Target, holo-[acyl-carrier-protein] synthase: MIRGIGCDVVEVSRVADVLGKHGERFVERLLTENERPLYRKRKALGDSHALAFVASRWAVKEAVSKALGTGIAEDVTFQSMEVMHNAKGAPLMLFKDPLKERLMQEGLFVHVSITDEKSVVAAFAVAEQRS

Starting nanobody, numbered sequentially along the chain: QVQLVESGGGLVQAGGSLRLSCAASGYKLKISAAGWFRQAPGKEREGVAAMFVENGRMLYADSVKGRFTISRDKGKNTVYLQMDSLKPEDTATYYCAALLSGGGGRISLHWGQGTQVTVSS

Here is the predicted structure of the unmutated complex.
């Protein structure tokens, strides 16, 4: 059963603007401890890779937060969501407590899709209730 | 820019069928995910159906499972919602959203203007 759907778009230029104003503080707010090594690997490849990575995580976390019904609020925070990838490169959403426990108790599973082009990232998320 | 255009709503008798369409304007577009939503008067917008092209997953609200089918026509870049065995409680404005990419940074996340579905008893 669908409980919610969310979509978001992040332009790479918007990421560049935010990093220009706030520096790495924004990255630290957006990314979890486990995501930061992935960011640093992308940054070592070049600024465009770093910006695209940040745009990707921002778009997915915003889309997921909308699918969960609150936006970024309450137990749905940038730090309570973590975007990794499976062996095929598809995005894999992981959640941290207390959000993880709440989703388990409610029987909620989150599905995501990410599409990226040179200048923009878009994300589509569905919160499914299975139990 | 790319736009989504909804059509196919109308007035139908209970037990009847309708097919809603959500067509992307433009060409060389790739659908990666799409969803249908509905909003009845005085109620919040709720998700009805969704599809994820990459893994073939299709999801439905409990109230429509077995009666509604989401699909797409790859050649026309169009998403459909086939609604069978319609009930008066299916009366709502129906909206689509789709994640589309046309290359060159052209992406559309569009909430359509909505199409009215009214099911009379």
């Amino acid at each position: 059963m669908i409980r919610g759907i969310g979509c978001d778009v992040v332009e790479v230029s918007r990421v560049a603007d935010v990093l220009g104003k706030h520096g790495e503080r924004f990255v630290e707010r957006l990314l979890t401890e486990n995501e930061r090594p992935l960011y640093r690997k992308r940054k070592a490849l070049g600024d465009s890779h770093a910006l695209a990575f940040v745009a990707s995580r921002w778009a997915v976390k915003e889309a997921v937060s909308k699918a969960l019904g609150t936006g970024i609020a309450e137990d749905v925070t940038f730090q309570s969501m973590e975007v990794m990838h499976n062996a095929k490169g598809a995005p894999l959403m992981l959640f941290k407590d207390p959000l993880k426990e709440r989703l388990m108790q409610e029987g909620l599973f989150v599905h995501v899709s990410i599409t990226d082009e040179k200048s923009v990232v878009a994300a589509f998320a569905v919160a499914e209730q299975r139990s | 820019q790319v736009q989504l255009v909804e059509s196919g709503g109308g007035l139908v008798q209970a037990g009847g069928s309708l097919r809603l369409s959500c067509a992307a304007s433009g060409y060389k577009l790739k659908i990666s995910a799409a969803g249908w939503f509905r909003q009845a008067p005085g109620k919040e917008r709720e998700g009805v159906a969704a599809m994820f092209v990459e893994n073939g997953r299709m999801l439905y609200a409990d109230s429509v499972k077995g009666r509604f089918t989401i699909s797409r026509d790859k050649g026309k870049n169009t998403v459909y919602l086939q609604m069978d065995s319609l009930k008066p409680e299916d009366t709502a404005t129906y909206y689509c959203a789709a994640l589309l990419s046309g290359g060159g940074g052209r992406i559309s996340l569009h909430w359509g203007q909505g199409t009215q579905v009214t099911v009379s008893s």

All structures and binding effects here come from computation, not measurement.

## Candidate 1

The binder's CDR3 glycine 102, which grazed target Glu117, was changed to serine. The predicted effect on binding, judged against the starting design, was a reduction. No reliable pose emerged to explain it, and the starting design remained the parent.

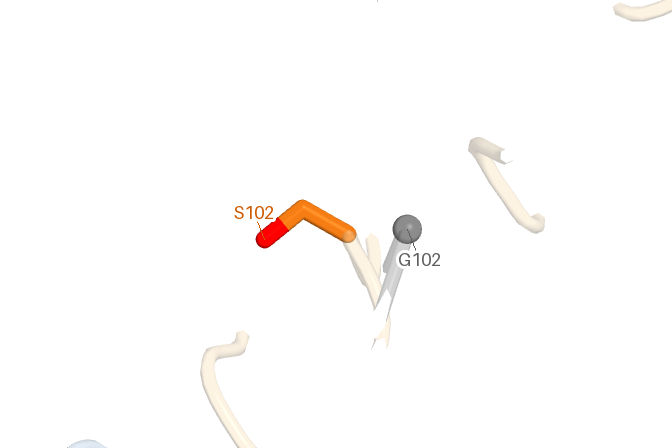
Glycine 102 to serine, with no target residue nearby (throughout the close-ups, old side chains are gray, new ones orange and target residues blue). Only one of the repeated predictions is pictured each time, with dashes for its possible hydrogen bonds; only those that persist from model to model count as bonds in the text.

## Candidate 2

The binder changes were arginine 57 to leucine, serine 101 to lysine and isoleucine 107 to valine. Arg57 in CDR2 lay against target His111, near Arg130. In CDR3, Ser101 grazed target Thr115 and Glu117, while Ile107 contacted Glu117, Val120 and Ala122.

Predicted affinity class: improved, making this the parent. Leu57 kept the His111 contact, Lys101 remained peripheral, and Val107 only brushed Val120. Relieving repulsion between the arginines may have helped, but no change was isolated.

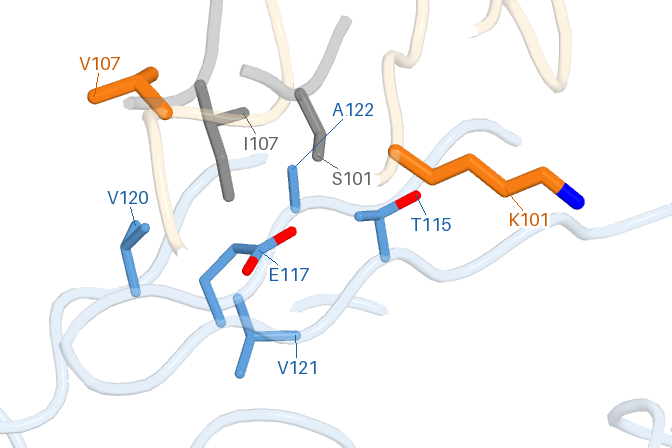
Isoleucine 107 to valine and serine 101 to lysine, near target Thr115, Glu117, Val120 and Ala122.

## Candidate 3

This candidate changed serine 32 to threonine, phenylalanine 52 to tyrosine and serine 108 to arginine. Ser32 skimmed target Ser113 and Thr115, Ser108 contacted Thr115, and Phe52 in CDR2 covered target His111, Val112, Ser113, Phe124 and Val126.

The complex was predicted to be far less stable and had no dependable pose. Tyrosine's hydroxyl may suit that largely nonpolar patch poorly, though either other change could be responsible.

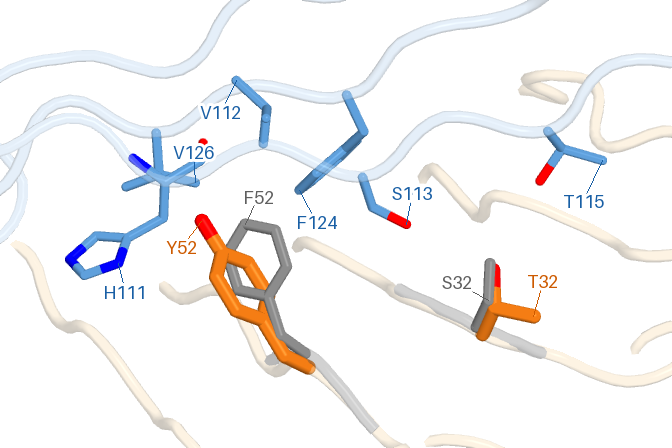
Phenylalanine 52 to tyrosine and serine 32 to threonine, near target His111, Ser113, Thr115 and Phe124.

## Candidate 4

Serine 32 in CDR1, lightly touching target Ser113 and Thr115, was changed to lysine. The computed effect on binding was an improvement, and the change was kept. Lys32 hydrogen-bonded to the backbone of target Ile114, and binder Val107 gained contact with target Thr115. Lysine's length probably let it reach a backbone group that serine could not.

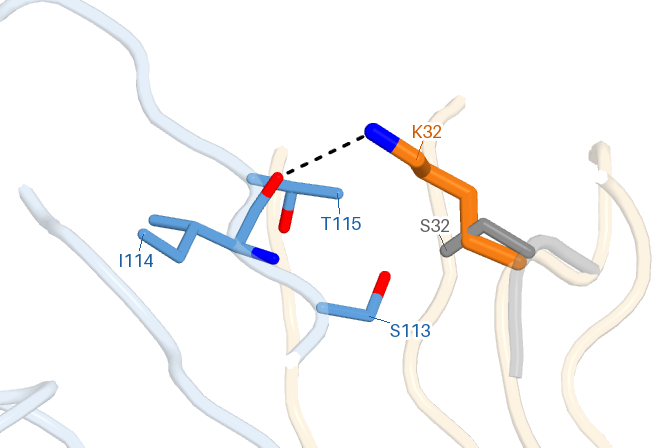
Serine 32 to lysine, beside target Ser113, Ile114 and Thr115.

## Candidate 5

Phenylalanine 52, covering the target patch around His111 and Phe124, was changed to leucine. Predicted affinity class: severely compromised. Leu52 reached the same residues, but target Ile114 lost its Lys32 bond and its contact with binder Leu99, while binder Leu109 left target Asp8. The broad aromatic ring may seat the binder better than leucine does.

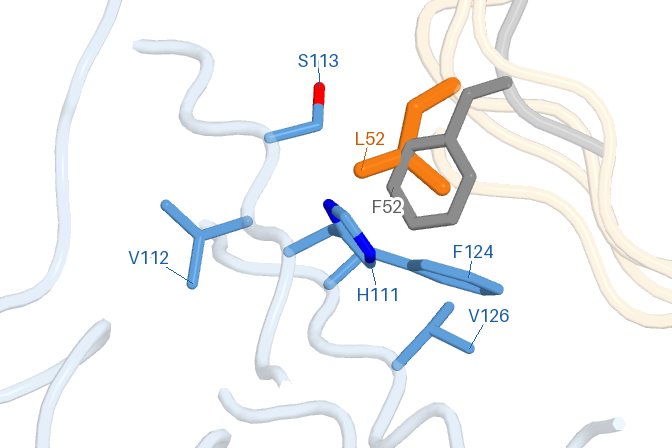
Phenylalanine 52 to leucine, against target His111, Val112, Ser113, Phe124 and Val126.

## Candidate 6

Leucine 99 in CDR3, resting on target Ser113, Ile114, Thr115, Ala122 and Phe124, was changed to isoleucine. The complex was expected to be about as stable as before, so the parent stayed. Ile99 traded Ser113 and Ile114 for Ala123, and the Lys32 bond disappeared. Similar hydrophobic bulk may have sufficed in this parent.

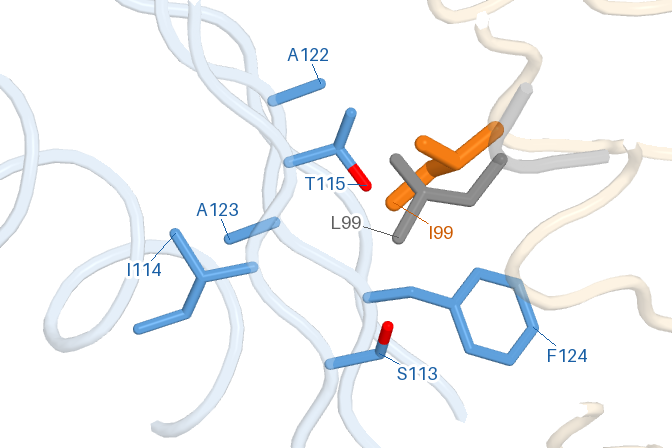
Leucine 99 to isoleucine, over target Ser113 to Thr115 and Ala122 to Phe124.

## Candidate 7

Phenylalanine 52 to leucine and leucine 99 to isoleucine were combined with valine 107 to isoleucine. Phe52 and Leu99 shared target Phe124, while Val107 contacted target Thr115, Glu117, Val120 and Ala122.

The predicted effect on binding was a large reduction. Leu52 and Ile99 both lost target Ser113, and Ile107 exchanged Ala122 for Asp116. The Lys32 bond vanished, although binder Asn55 gained one to target Val112's backbone. Leu52, already damaging alone, could account for the decline.

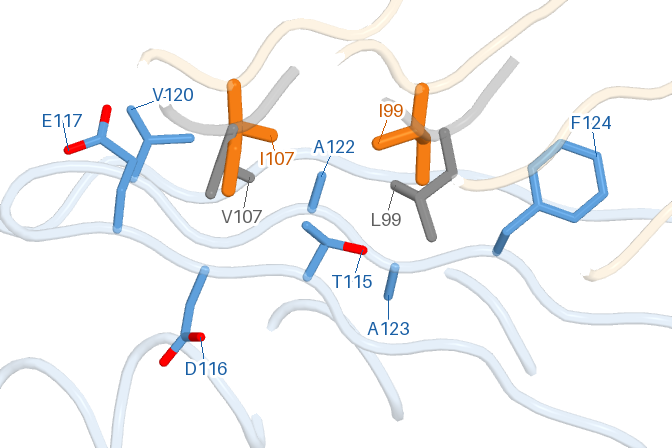
Leucine 99 and valine 107 to isoleucine, near target Thr115, Glu117, Ala122 and Phe124.

## Candidate 8

Asparagine 55 in CDR2, which had no lasting target contact, was changed to glutamate. Modelled affinity class: improved, and this became the parent. Glu55 made no lasting contact either, and binder Val107 lost target Glu117, so the contacts did not explain the gain.

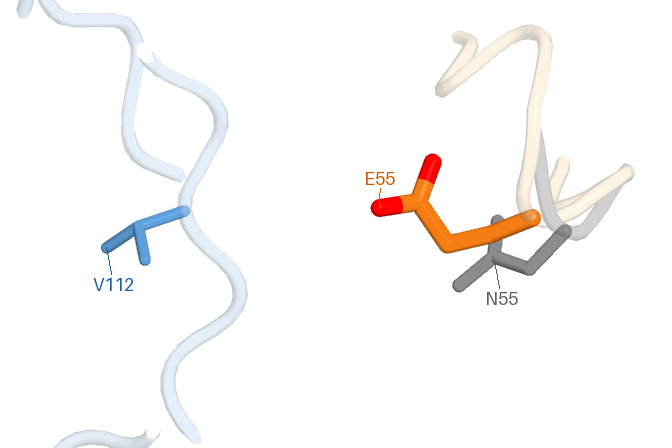
Asparagine 55 to glutamate, near target Val112.

## Candidate 9

Leucine 99, bridging the target strands around Ile114 and Phe124, was changed to methionine. With it, the complex was predicted to be less stable. Met99 kept leucine's contacts and added target Ala123, but the Lys32 bond was lost. Holding a more flexible side chain in place may have cost more than the added contact returned.

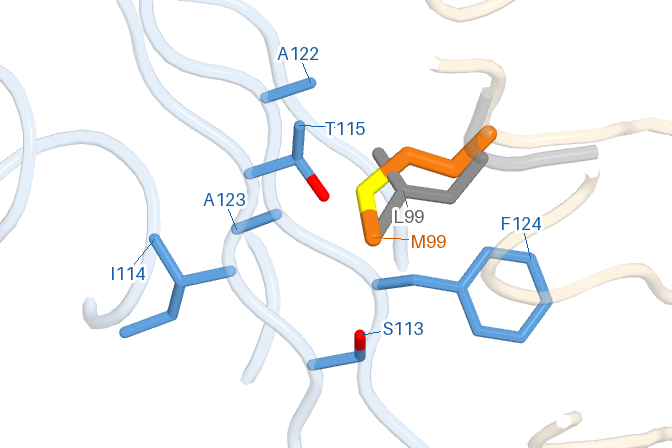
Leucine 99 to methionine, over target Ile114, Ala123 and Phe124.

## Candidate 10

The changes were leucine 59 to isoleucine, glycine 102 to methionine and glycine 103 to lysine. Binder Leu59 lay against target Ile2, Val126 and Glu128, and neither glycine held a contact.

The computed effect on binding was a large reduction. Ile59 added target Met1 and His111, the other two stayed unengaged, and the Lys32 bond disappeared. Replacing glycines may have strained CDR3, but the changes could not be separated.

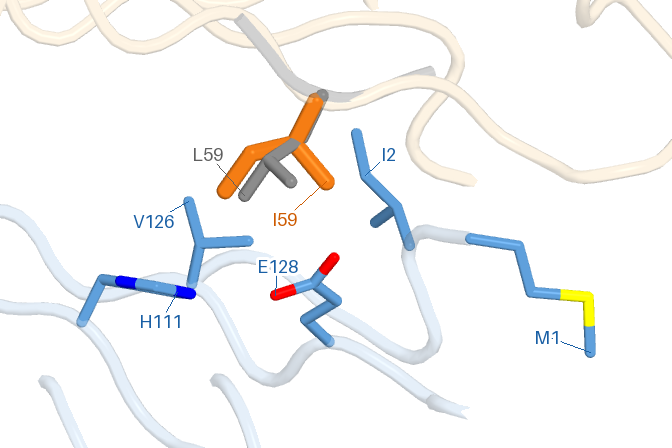
Leucine 59 to isoleucine, among target Met1, Ile2, His111, Val126 and Glu128.

## Candidate 11

Phenylalanine 52, still on the target patch around His111, was changed to leucine in the Glu55 parent. Predicted affinity class: severely compromised. Leu52 retained only target His111 and Phe124, and the Lys32 bond was lost, again suggesting that the ring's breadth mattered.

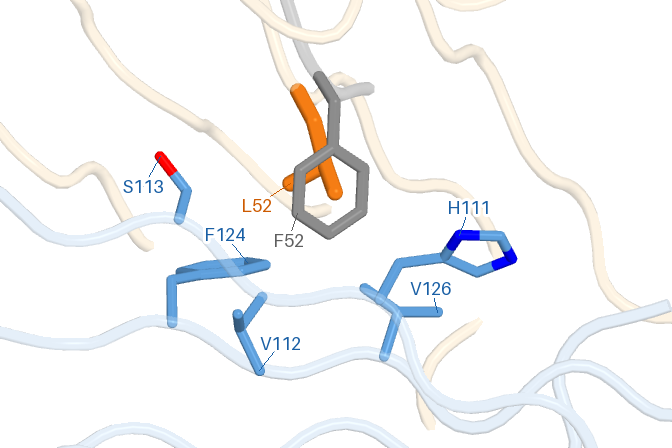
Phenylalanine 52 to leucine, beside target His111, Phe124 and Val126.

## Candidate 12

Methionine 58 in CDR2, without a persistent target contact, was changed to threonine. The modelled complex was far less stable. Thr58 also stayed off the target, yet the Lys32 bond disappeared. Met58 may support the loop's shape, though direct contacts offered no explanation.

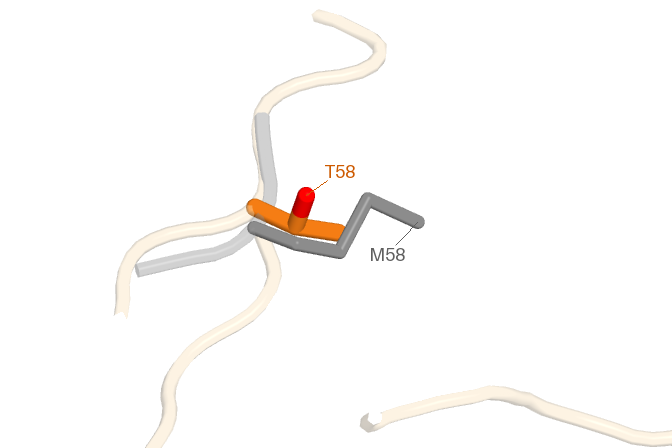
Methionine 58 to threonine, with no target residue nearby.

## Candidate 13

Lysine 28 in CDR1, which did not engage the target, was changed to glycine. The predicted effect on binding was roughly neutral, and the change was not kept. Gly28 made no contact either, consistent with a position outside the interface.

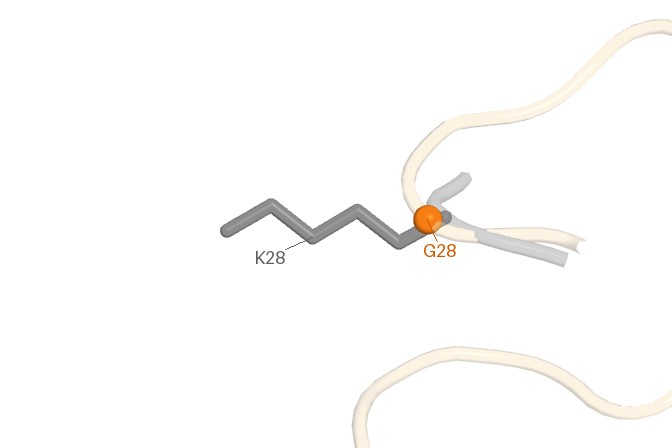
Lysine 28 to glycine, with no target residue in range.

## Candidate 14

Leucine 99, spanning target Ser113 to Thr115, Ala122 and Phe124, was changed to isoleucine, now alongside Glu55. Computed affinity class: compromised. Ile99 touched only Ala122, Ala123 and Phe124. Unlike in candidate 6, it left the Thr115 strand entirely, which may explain the different outcome.

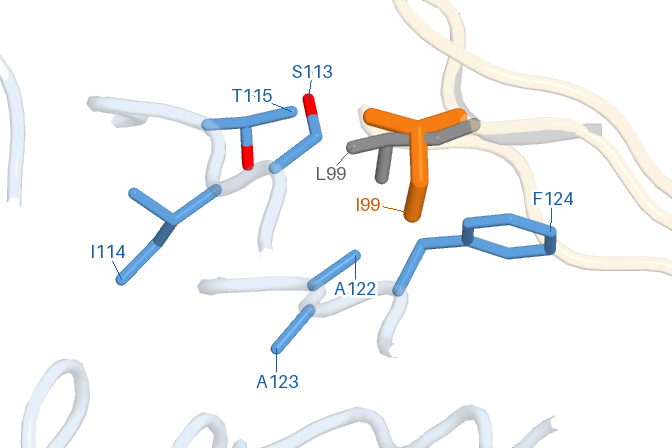
Leucine 99 to isoleucine, near target Thr115, Ala122 and Phe124.

## Candidate 15

Glycine 102, by now without a regular target contact, was changed to serine. The complex was expected to be less stable. Ser102 found no partner, although binder Leu59 gained target His111 and Val107 regained Glu117. The contacts left the loss unexplained, but the loop may need glycine's backbone freedom.

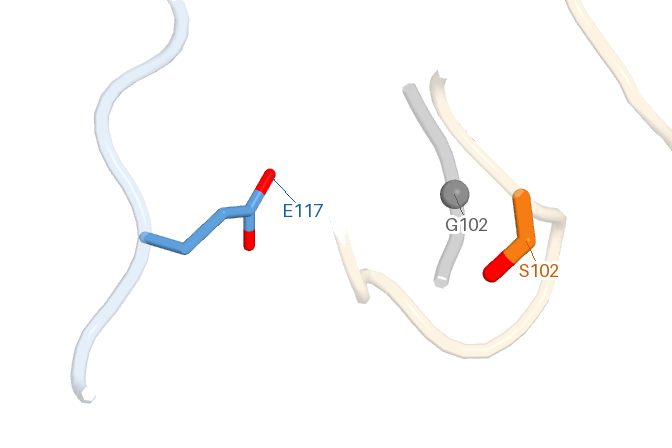
Glycine 102 to serine, near target Glu117.

## Candidate 16

This candidate changed alanine 33 to tryptophan, leucine 59 to valine and glycine 105 to leucine. Ala33 sat against target Phe124, Leu59 met Ile2, Val126 and Glu128, and Gly105 grazed Glu117.

The predicted effect on binding was a large reduction, with no trustworthy pose. Tryptophan plausibly crowded Phe124, but it was not tested alone.

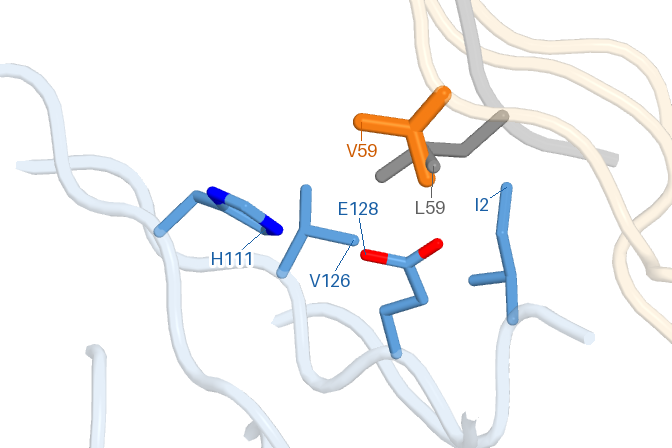
Leucine 59 to valine, near target Ile2, His111, Val126 and Glu128.

## Candidate 17

Glycine 105 in CDR3, just brushing target Glu117, was changed to aspartate. Predicted affinity class: essentially unaltered, so the parent stayed. Asp105 lay against target Lys118 and Ser119, hydrogen-bonding to both backbones and to the serine side chain. The cost of stripping water from a carboxylate may have offset those bonds.

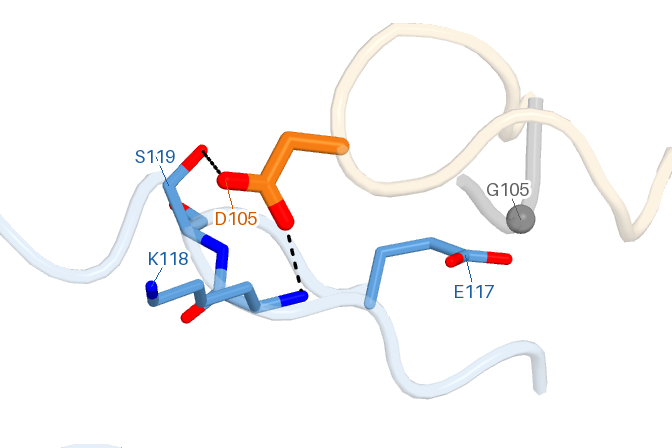
Glycine 105 to aspartate, beside target Glu117, Lys118 and Ser119.

## Candidate 18

Glycine 103 in CDR3, which held no target contact, was changed to proline. The complex was predicted to be less stable. Pro103 added no contact, and its ring may have restricted the loop unfavorably.

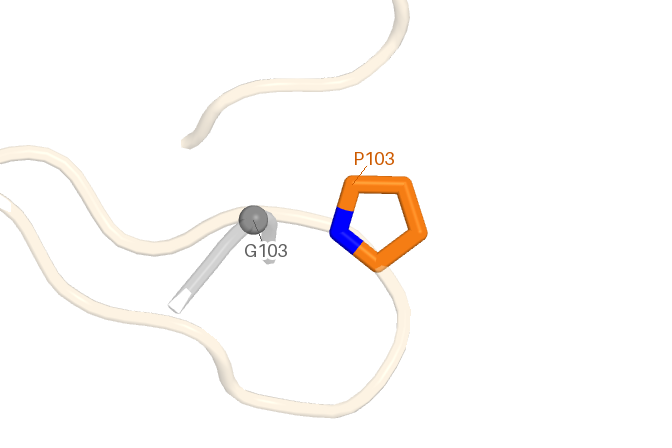
Glycine 103 to proline, with no target residue nearby.

## Final design

Candidate 8 was the best overall: QVQLVESGGGLVQAGGSLRLSCAASGYKLKIKAAGWFRQAPGKEREGVAAMFVEEGLMLYADSVKGRFTISRDKGKNTVYLQMDSLKPEDTATYYCAALLKGGGGRVSLHWGQGTQVTVSS

It carried serine 32 to lysine, asparagine 55 to glutamate, arginine 57 to leucine, serine 101 to lysine and isoleucine 107 to valine. It was predicted to bind far better than the start, with moderate confidence in the interface.

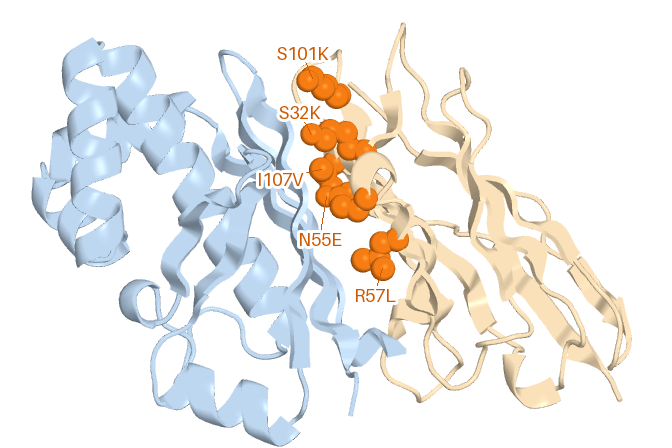
The final complex, with the target pale blue, the binder pale orange and changed side chains as orange spheres.

## What the predictions favored

The predictions favored hydrophobic cover over the target's strands: phenylalanine at binder position 52 across His111, Phe124 and Val126, and leucine at 99 bridging Ile114 and Phe124. They also favored lysine at 32 reaching the Ile114 backbone, glutamate at 55 for unclear reasons, and possibly an uncharged residue at 57 near target Arg130.

Other contacts were never tested singly: binder Ala33 on target Phe124, Leu59 on Ile2, Val107 on Ala122 and Leu109 on Cys7. The binder's framework added Phe37 on target Ile5, Asp62 on Met1, and a backbone hydrogen bond between Tyr60 and Ile2.

The predictions argued against leucine at 52, threonine at 58, methionine or (less consistently) isoleucine at 99, and replacing glycine 102 or 103. Extra contacts alone did not ensure better predicted binding.